The target was bacterial molybdopterin-guanine dinucleotide biosynthesis protein B.

Target sequence: MIKEARVIPVITIVGWSGSGKTTLLEKLIPELGRRGYRVATVKHHGGGFEMDREGKDTWRHRKAGAVCTVLSSPEQLALVRDMDHDASLDEIRLGFVHDADIILAEGFKSERMPKIEVFRGSPGMEPIFAASDELVAMVSDRPCETTAPCLGLDDIADLADLIESRFLAE

Starting nanobody, numbered sequentially along the chain: QVQLQESGGGLVQPGGSLRLSCAASGSTKKIKEYGWYRQPPGKQREWVATILENGKKFYADSVKGRFAISRDNAKNTVYLQMNDLKPEDTAVYYCNAYHPFEASWGQGTQVTVSS

Predicted complex (target, then binder):
Amino acid sequence: MIKEARVIPVITIVGWSGSGKTTLLEKLIPELGRRGYRVATVKHHGGGFEMDREGKDTWRHRKAGAVCTVLSSPEQLALVRDMDHDASLDEIRLGFVHDADIILAEGFKSERMPKIEVFRGSPGMEPIFAASDELVAMVSDRPCETTAPCLGLDDIADLADLIESRFLAE
Amino acid sequence: QVQLQESGGGLVQPGGSLRLSCAASGSTKKIKEYGWYRQPPGKQREWVATILENGKKFYADSVKGRFAISRDNAKNTVYLQMNDLKPEDTAVYYCNAYHPFEASWGQGTQVTVSS
Repeated sequence: MIKEARVIPVITIVGWSGSGKTTLLEKLIPELGRRGYRVATVKHHGGGFEMDREGKDTWRHRKAGAVCTVLSSPEQLALVRDMDHDASLDEIRLGFVHDADIILAEGFKSERMPKIEVFRGSPGMEPIFAASDELVAMVSDRPCETTAPCLGLDDIADLADLIESRFLAE
Repeated sequence: QVQLQESGGGLVQPGGSLRLSCAASGSTKKIKEYGWYRQPPGKQREWVATILENGKKFYADSVKGRFAISRDNAKNTVYLQMNDLKPEDTAVYYCNAYHPFEASWGQGTQVTVSS
């Protein structure tokens, strides 16, 4: 349990569909881990989802009407729970994420949170948050005029340096 | 708790140079990053350059090769050397400083590049 009012920092990873948000996360997570930080992730999905495999015992429990299922092992725990509302990032950060140094949230672009935007240039497309005060960095395959540092798609160490400097250094 | 004061702006002809300074005071030992930003007339504020505690430097493409950011930790001061200035560089220039969970901004200094 966190003592005091200190909360785990959250940065949202945002951008157009197909821009490479998940690809960026796949590179950034191990880089922060290599530096000794414990990373948690959150992803918003606007519709229903199924994380459990069809036919597994817990899937069958849920199909039978269980409002919460827990699969526990010596090394892992998975929980699927019905919600009566769409949880905010703050609710998730404070109530469901523990033992992490940072949360990287894929999506949640309407939340007022620090943001990293991933942008791949396409005809007629512009970055969504280039003028936002919440932008921590733009990660792009091309130069962008933005309110925040602009880094290349493979500048993962530089991005992690920036994140560490702003959110993790103490 | 950190105060920032910019200086060094002014009127300069195209092709000229200026050196901006930003002095930090207050709780300066925890500053991890300095940045320079600018707001051109009628436009949004845009990022110009960043220098991290470890000396790593980043530049916007529009200023690469012309501007150089540096810091003097003994004086708690960050600099922006601006060379080969163009009319497009006309803006109010702001420095900022990041301490974990906190950013501080200066009041800005005007740079005008005009023939």

All structures and binding outcomes were computed, not measured.

## Trial 1

Valine went in place of the binder's Thr50, a CDR2 residue that grazed target Pro149. In this variant, the binder's predicted hold on the target was far weaker. No reliable pose emerged. The two side chains are similar in size, so the threonine hydroxyl may have mattered, though the contacts did not show how.

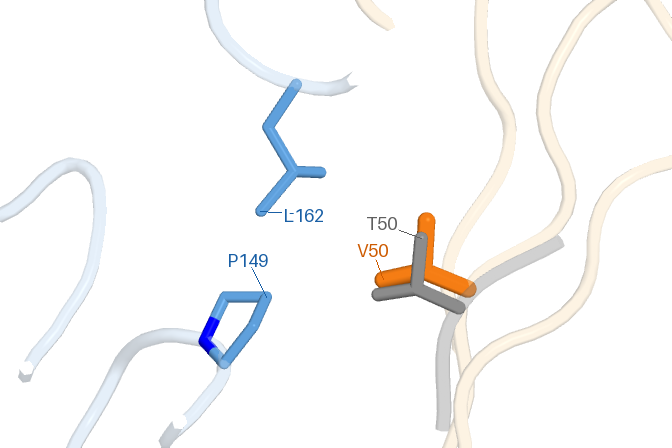
Valine (orange) in place of Thr50 (gray), with target Pro149 and Leu162 (blue). Each close-up shows one of several predicted models, with close polar atoms joined by dashes; some don't hold up in repeat predictions, and the text doesn't count them.

## Trial 2

The binder received isoleucine in place of Leu52, methionine in place of Phe58, leucine in place of Tyr98 and lysine in place of Pro100. The old residues touched target Asp161, Asp158, Arg166 and, faintly, Glu170, respectively. Our model suggested that recognition was essentially unaffected. Ile52 and Met58 kept their partners and Met58 added target Leu162, perhaps offsetting contacts lost at binder positions 32, 98 and 100.

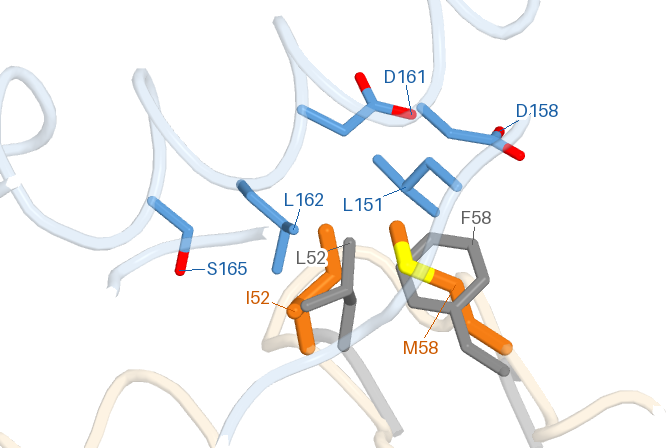
Methionine in place of Phe58 and isoleucine in place of Leu52, with target Asp158, Asp161 and Leu162.

## Trial 3

Tyrosine in place of Leu52 and glutamine in place of Phe58 altered the residues resting on target Asp161 and Asp158. The pair was predicted to weaken binding greatly. The binder could not be placed with confidence, possibly because CDR2 had become too polar.

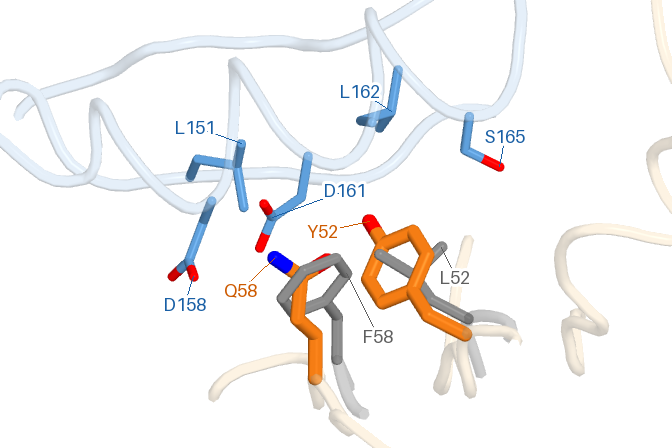
Tyrosine in place of Leu52 and glutamine in place of Phe58, with target Asp158 and Asp161.

## Trial 4

Glutamine went in place of Lys30, which brushed target Glu170, and phenylalanine in place of Tyr98, which lay against target Arg166. In their presence, modelled binding appeared unaffected. Gln30 had no steady partner, Phe98 kept the packing, and binder Lys32 gained a backbone hydrogen bond to target Ser165. The tyrosine hydroxyl seemed dispensable.

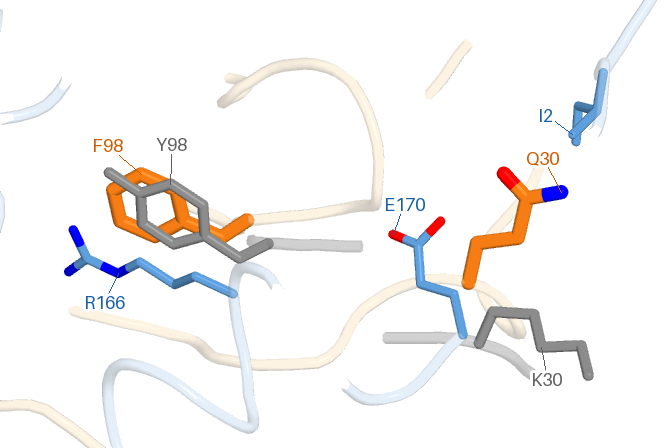
Phenylalanine in place of Tyr98 and glutamine in place of Lys30, with target Arg166 and Glu170.

## Trial 5

Valine was tried in place of Pro100, a CDR3 residue just reaching target Glu170. Predicted affinity held. Val100 leaned on target Ala169, apparently too small a gain to matter, and the starting nanobody remained the best design so far.

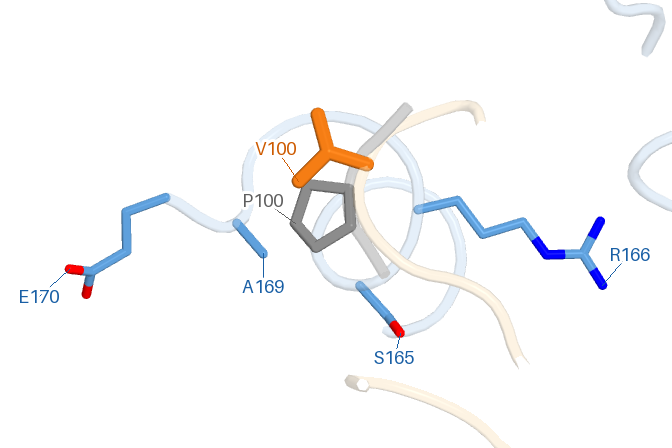
Valine in place of Pro100, with target Ala169 and Glu170.

## Trial 6

Leucine in place of Phe58 and tryptophan in place of Tyr98 changed the side chains against target Asp158 and Arg166. In this variant, the binder's predicted hold was far stronger, and both mutations were carried forward.

Both positions kept their partners, but the pose shifted. In the binder's framework, Tyr37 hydrogen-bonded to the backbone of target Thr147 and met target Ala148, while Gln44 hydrogen-bonded to target Glu145. Binder Glu46 no longer sat near that like charge, and Lys32 lost its packing. The larger ring may have covered Arg166 better, but neither mutation was tested alone.

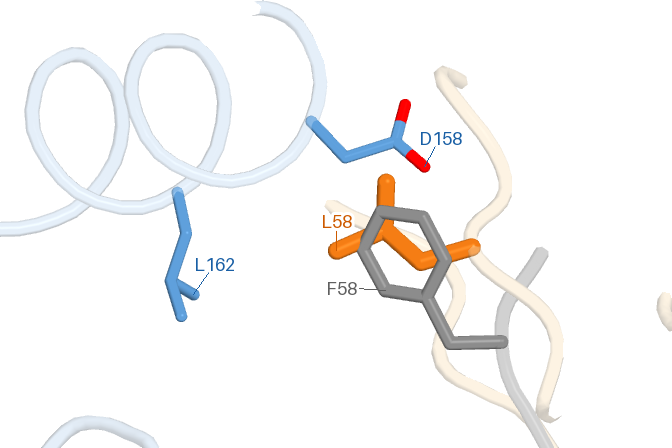
Leucine in place of Phe58, with target Asp158 and Leu162.

## Trial 7

Arginine went in place of Glu33 and serine in place of Trp98. Both old residues touched target Arg166, Glu33 through a salt bridge. Our model suggested that the pair severely hindered recognition. It found no dependable pose, plausibly because Arg166 would face a like charge and lose its aromatic cover.

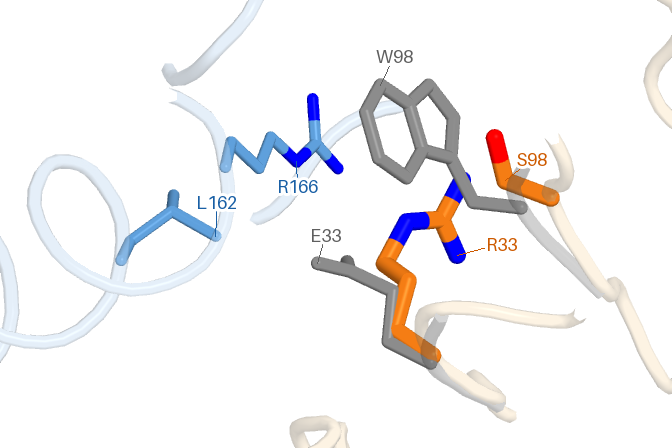
Arginine in place of Glu33 and serine in place of Trp98, laid onto the earlier pose, with target Leu162 and Arg166.

## Trial 8

Phenylalanine went in place of Leu52, which rested on Asp161, Leu162 and Ser165 of the target's helix. The mutation was predicted to improve binding and was kept.

Phe52 lay against Asp161 and Leu162, and the pose shifted again. Binder Lys32 regained target Ser165 and Ala169, binder Glu33 hydrogen-bonded to Ser165, and binder Tyr37 lost its contacts. The broad nonpolar ring probably fitted the helix better, drawing CDR1 toward it.

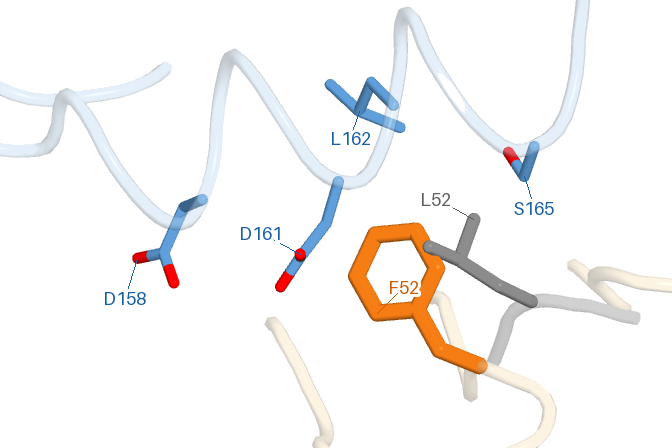
Phenylalanine in place of Leu52, with target Asp161, Leu162 and Ser165.

## Trial 9

Tyrosine went in place of Phe52, which covered target Asp161 and Leu162, and threonine in place of Lys56, which formed salt bridges with target Asp158 and Asp161. In their presence, modelled binding appeared sharply diminished. No pose was convincing. Lost charge pairing was a likely contributor, though the added ring hydroxyl could also have hurt.

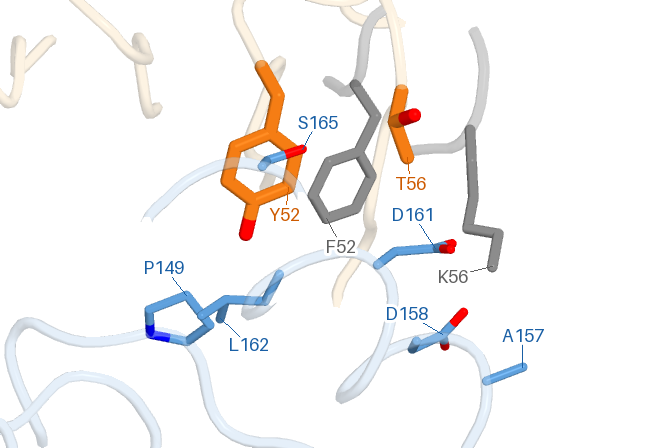
Tyrosine in place of Phe52 and threonine in place of Lys56, with target Asp158, Asp161 and Leu162.

## Trial 10

This trial put tryptophan in place of Glu33, tyrosine in place of Phe52, glutamate in place of Trp98 and tryptophan in place of Phe101. Phe52 touched target Asp161 and Leu162, while the other three engaged target Arg166. As a result of the mutations, predicted affinity fell steeply. The pose became uncertain, perhaps because three partners of Arg166 changed at once.

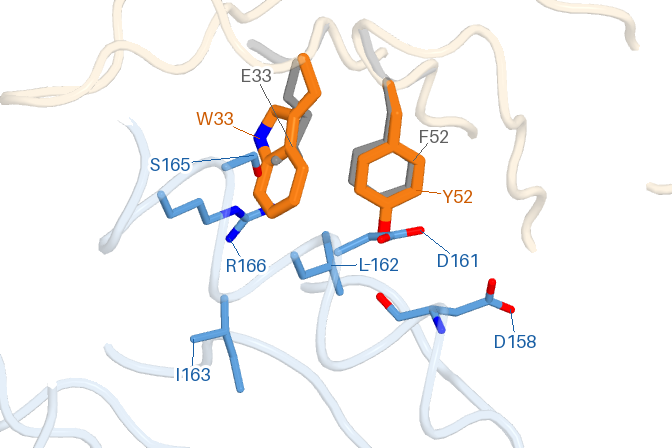
Tryptophan in place of Glu33 and tyrosine in place of Phe52, laid onto the earlier pose, with target Asp161, Leu162 and Arg166.

## Trial 11

Threonine went in place of Phe52, the ring against target Asp161 and Leu162. In this variant, the binder's predicted hold was far weaker. Thr52 reached only target Ser165, and a shift in pose traded CDR1 contacts for framework ones. A small polar side chain probably could not cover Leu162.

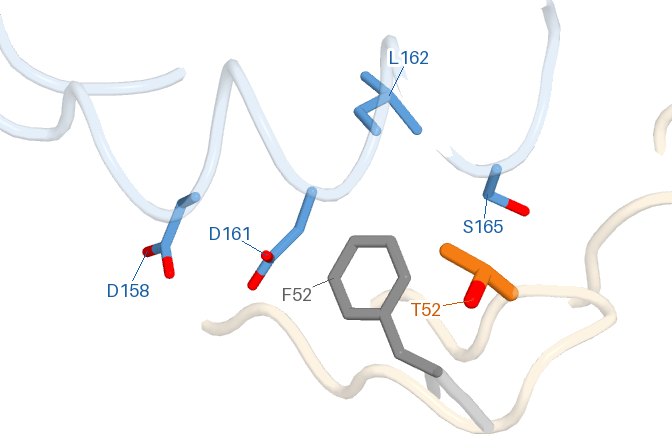
Threonine in place of Phe52, with target Asp161, Leu162 and Ser165.

## Trial 12

The binder received arginine in place of Lys32, glutamate in place of His99, valine in place of Pro100 and glycine in place of Phe101. Lys32 had rested on target Ser165 and Ala169, His99 had no steady partner, and Pro100 only skimmed the target. Phe101 had touched target Phe167 and shared a backbone hydrogen bond with target Arg166. Our model suggested that the set enhanced recognition, making this the best design so far.

Arg32 kept Ser165, hydrogen-bonded to the backbone of target Glu164 and Leu168, and formed a salt bridge with target Glu170. Val100 met target Phe167 and Leu168, Gly101 kept the backbone bond, and Glu99 made only glancing contact. Arginine plausibly suited the exposed carbonyls at the helix end, but its contribution was not isolated.

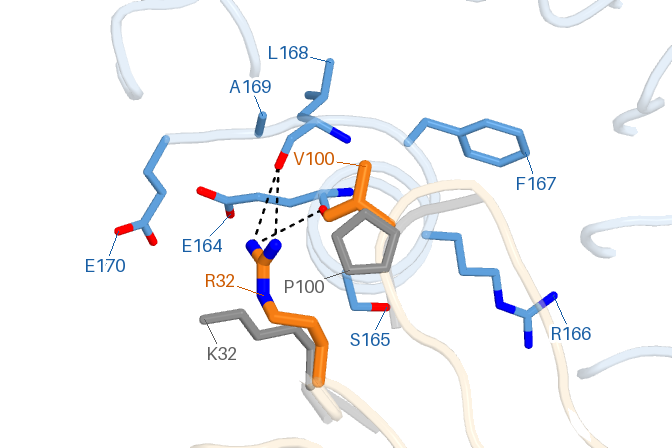
Arginine in place of Lys32 and valine in place of Pro100, with target Glu164, Phe167, Leu168 and Glu170.

## Trial 13

Threonine went in place of Arg32, methionine in place of Leu58, tyrosine in place of Trp98 and glutamine in place of Gly101. Arg32 had gripped the target's helix end, Leu58 touched target Asp158, and the others engaged target Arg166. The combination was predicted to weaken binding.

Positions 58, 98 and 101 all gained contacts, but Thr32 reached only target Ser165 and Ala169. Losing the arginine's network or the larger ring may have outweighed those gains.

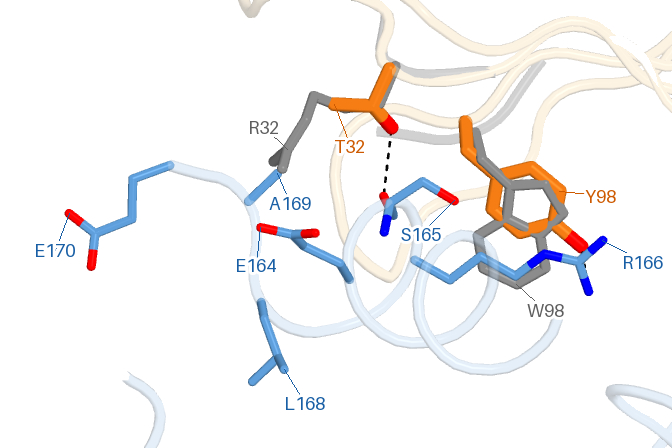
Threonine in place of Arg32 and tyrosine in place of Trp98, with target Ser165, Arg166 and Glu170.

## Trial 14

Tyrosine alone went in place of Phe52, which now touched target Asp161, Leu162 and Ser165. In its presence, modelled binding appeared diminished. The contacts were unchanged and did not explain the loss. The hydroxyl may have been costly to bury without a hydrogen-bond partner.

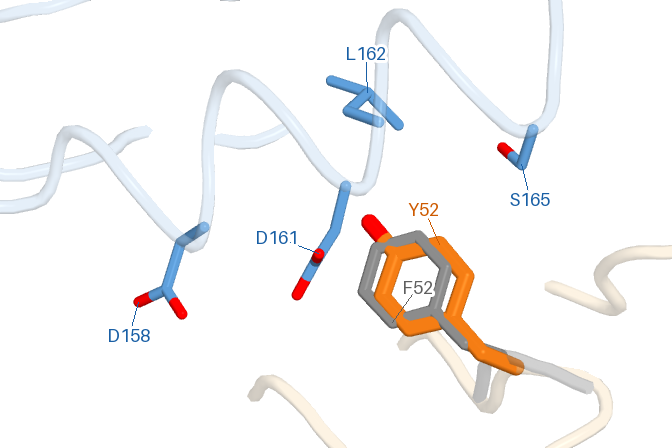
Tyrosine in place of Phe52, with target Asp161, Leu162 and Ser165.

## Trial 15

Isoleucine went in place of Leu58, which sat against target Asp158. Predicted affinity held, and leucine was retained. Ile58 kept that contact, while binder Trp47 gained target Cys150 and binder Phe52 lost target Ser165. The site seemed indifferent to where the side chain branched.

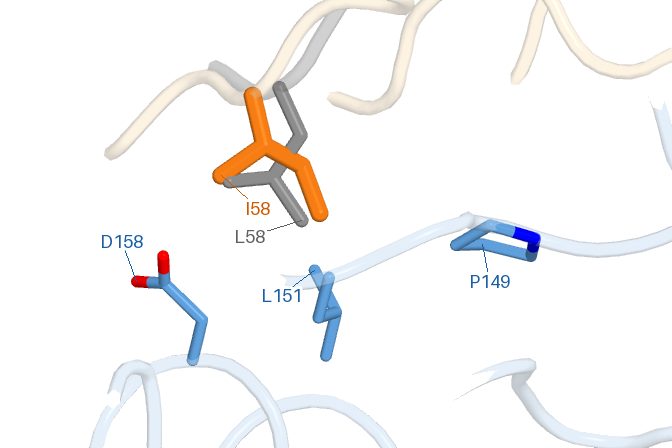
Isoleucine in place of Leu58, with target Pro149, Leu151 and Asp158.

## Trial 16

Lysine went in place of Arg32, which bound the target's helix end, and leucine in place of Lys56, which paired with target Asp158 and Asp161. In this variant, the binder's predicted hold was far weaker. Lys32 kept the salt bridge to target Glu170 but not the backbone hydrogen bonds, and Leu56 scarcely reached the aspartates. Either loss could have been responsible.

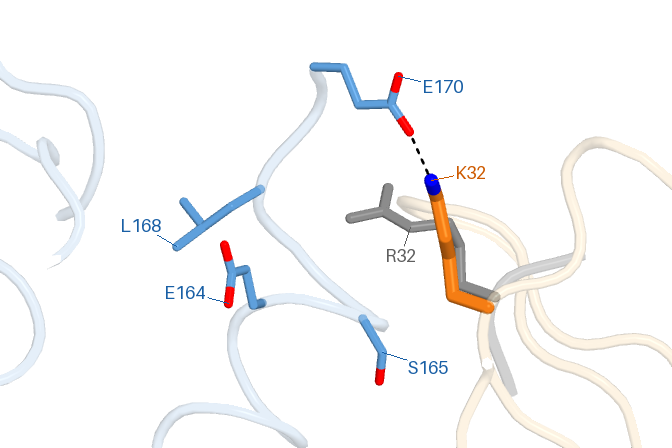
Lysine in place of Arg32, with target Glu164, Leu168 and Glu170.

## Trial 17

Alanine went in place of Arg32, partner of target Glu164, Ser165, Leu168 and Glu170, and glutamate in place of Trp98, which covered target Arg166. Our model suggested that these mutations greatly hindered recognition. No trustworthy pose remained. A possible charge pair with Arg166 apparently could not make up for losing both large side chains.

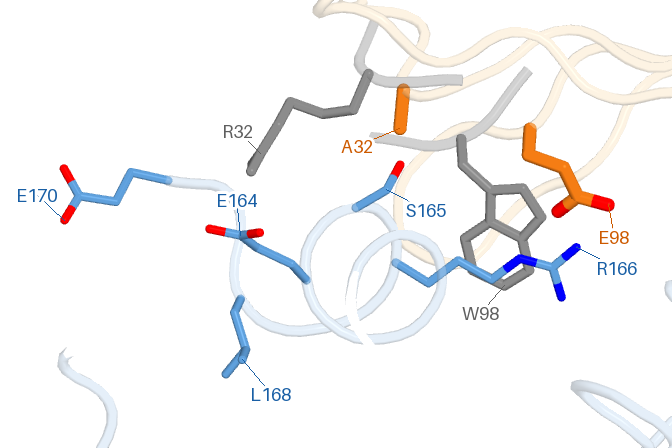
Alanine in place of Arg32 and glutamate in place of Trp98, with target Glu164, Arg166 and Glu170.

## Trial 18

The binder received aspartate in place of Arg32, tyrosine in place of Phe52, histidine in place of Lys56 and glycine in place of Leu58. The old residues lined the target from Asp158 to Glu170. The set was predicted to weaken binding drastically. The pose was unresolved, probably reflecting lost packing and lost positive charge against an acidic surface.

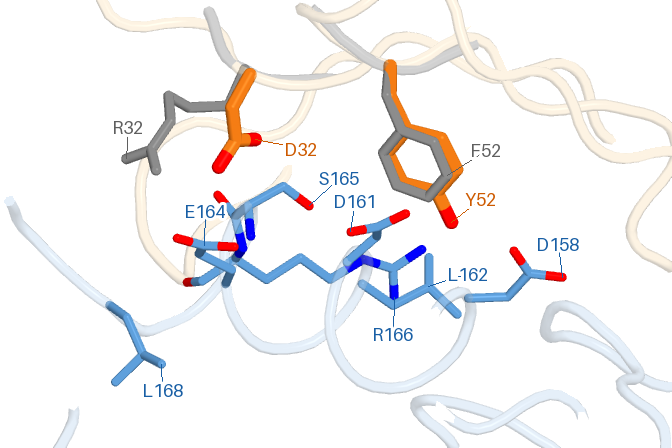
Tyrosine in place of Phe52 and aspartate in place of Arg32, laid onto the earlier pose, with target Asp161, Leu162 and Glu164.

## Final design

The best design overall came from trial 12, with a confidently modelled interface and far better predicted binding than the start. It carried the new residues Arg32, Phe52, Leu58, Trp98, Glu99, Val100 and Gly101.

Final sequence: QVQLQESGGGLVQPGGSLRLSCAASGSTKKIREYGWYRQPPGKQREWVATIFENGKKLYADSVKGRFAISRDNAKNTVYLQMNDLKPEDTAVYYCNAWEVGEASWGQGTQVTVSS

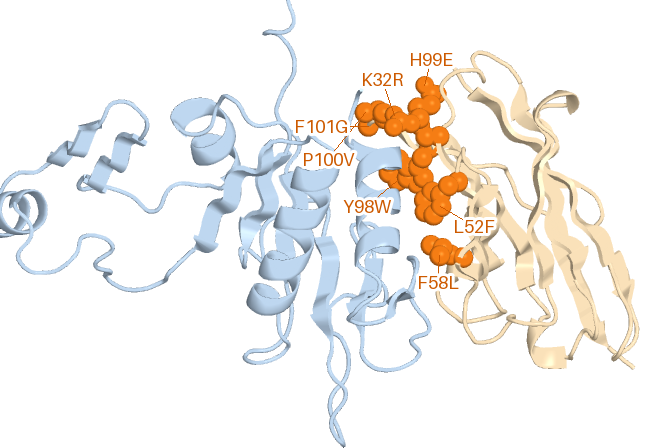
The final complex, with the target pale blue, the binder pale orange and the mutated side chains as orange spheres.

## What the predictions favored

The predictions favored matching the charges along the target's last helix and its tail: binder Lys56 with target Asp158 and Asp161, binder Glu33 with target Arg166, and binder Arg32 with target Glu170 and the nearby backbone. Variants that gave these up fared worse, although each carried other mutations too.

Between those charges, nonpolar packing was preferred. Binder position 52 gave the clearest evidence, with phenylalanine ahead of leucine, tyrosine and especially threonine. Tryptophan at 98, over target Arg166, did well alongside leucine or isoleucine at 58. Binder Val100 lay against target Phe167 and Leu168, position 101 bonded through its backbone even as glycine, and framework Trp47, never varied, held target Thr146, Ala148 and Pro149.

The predictions argued against valine in place of the binder's Thr50 and a hydroxyl at 52. Judging from combinations only, they also disfavored serine or glutamate at 98 and reversed charges at 32 or 33.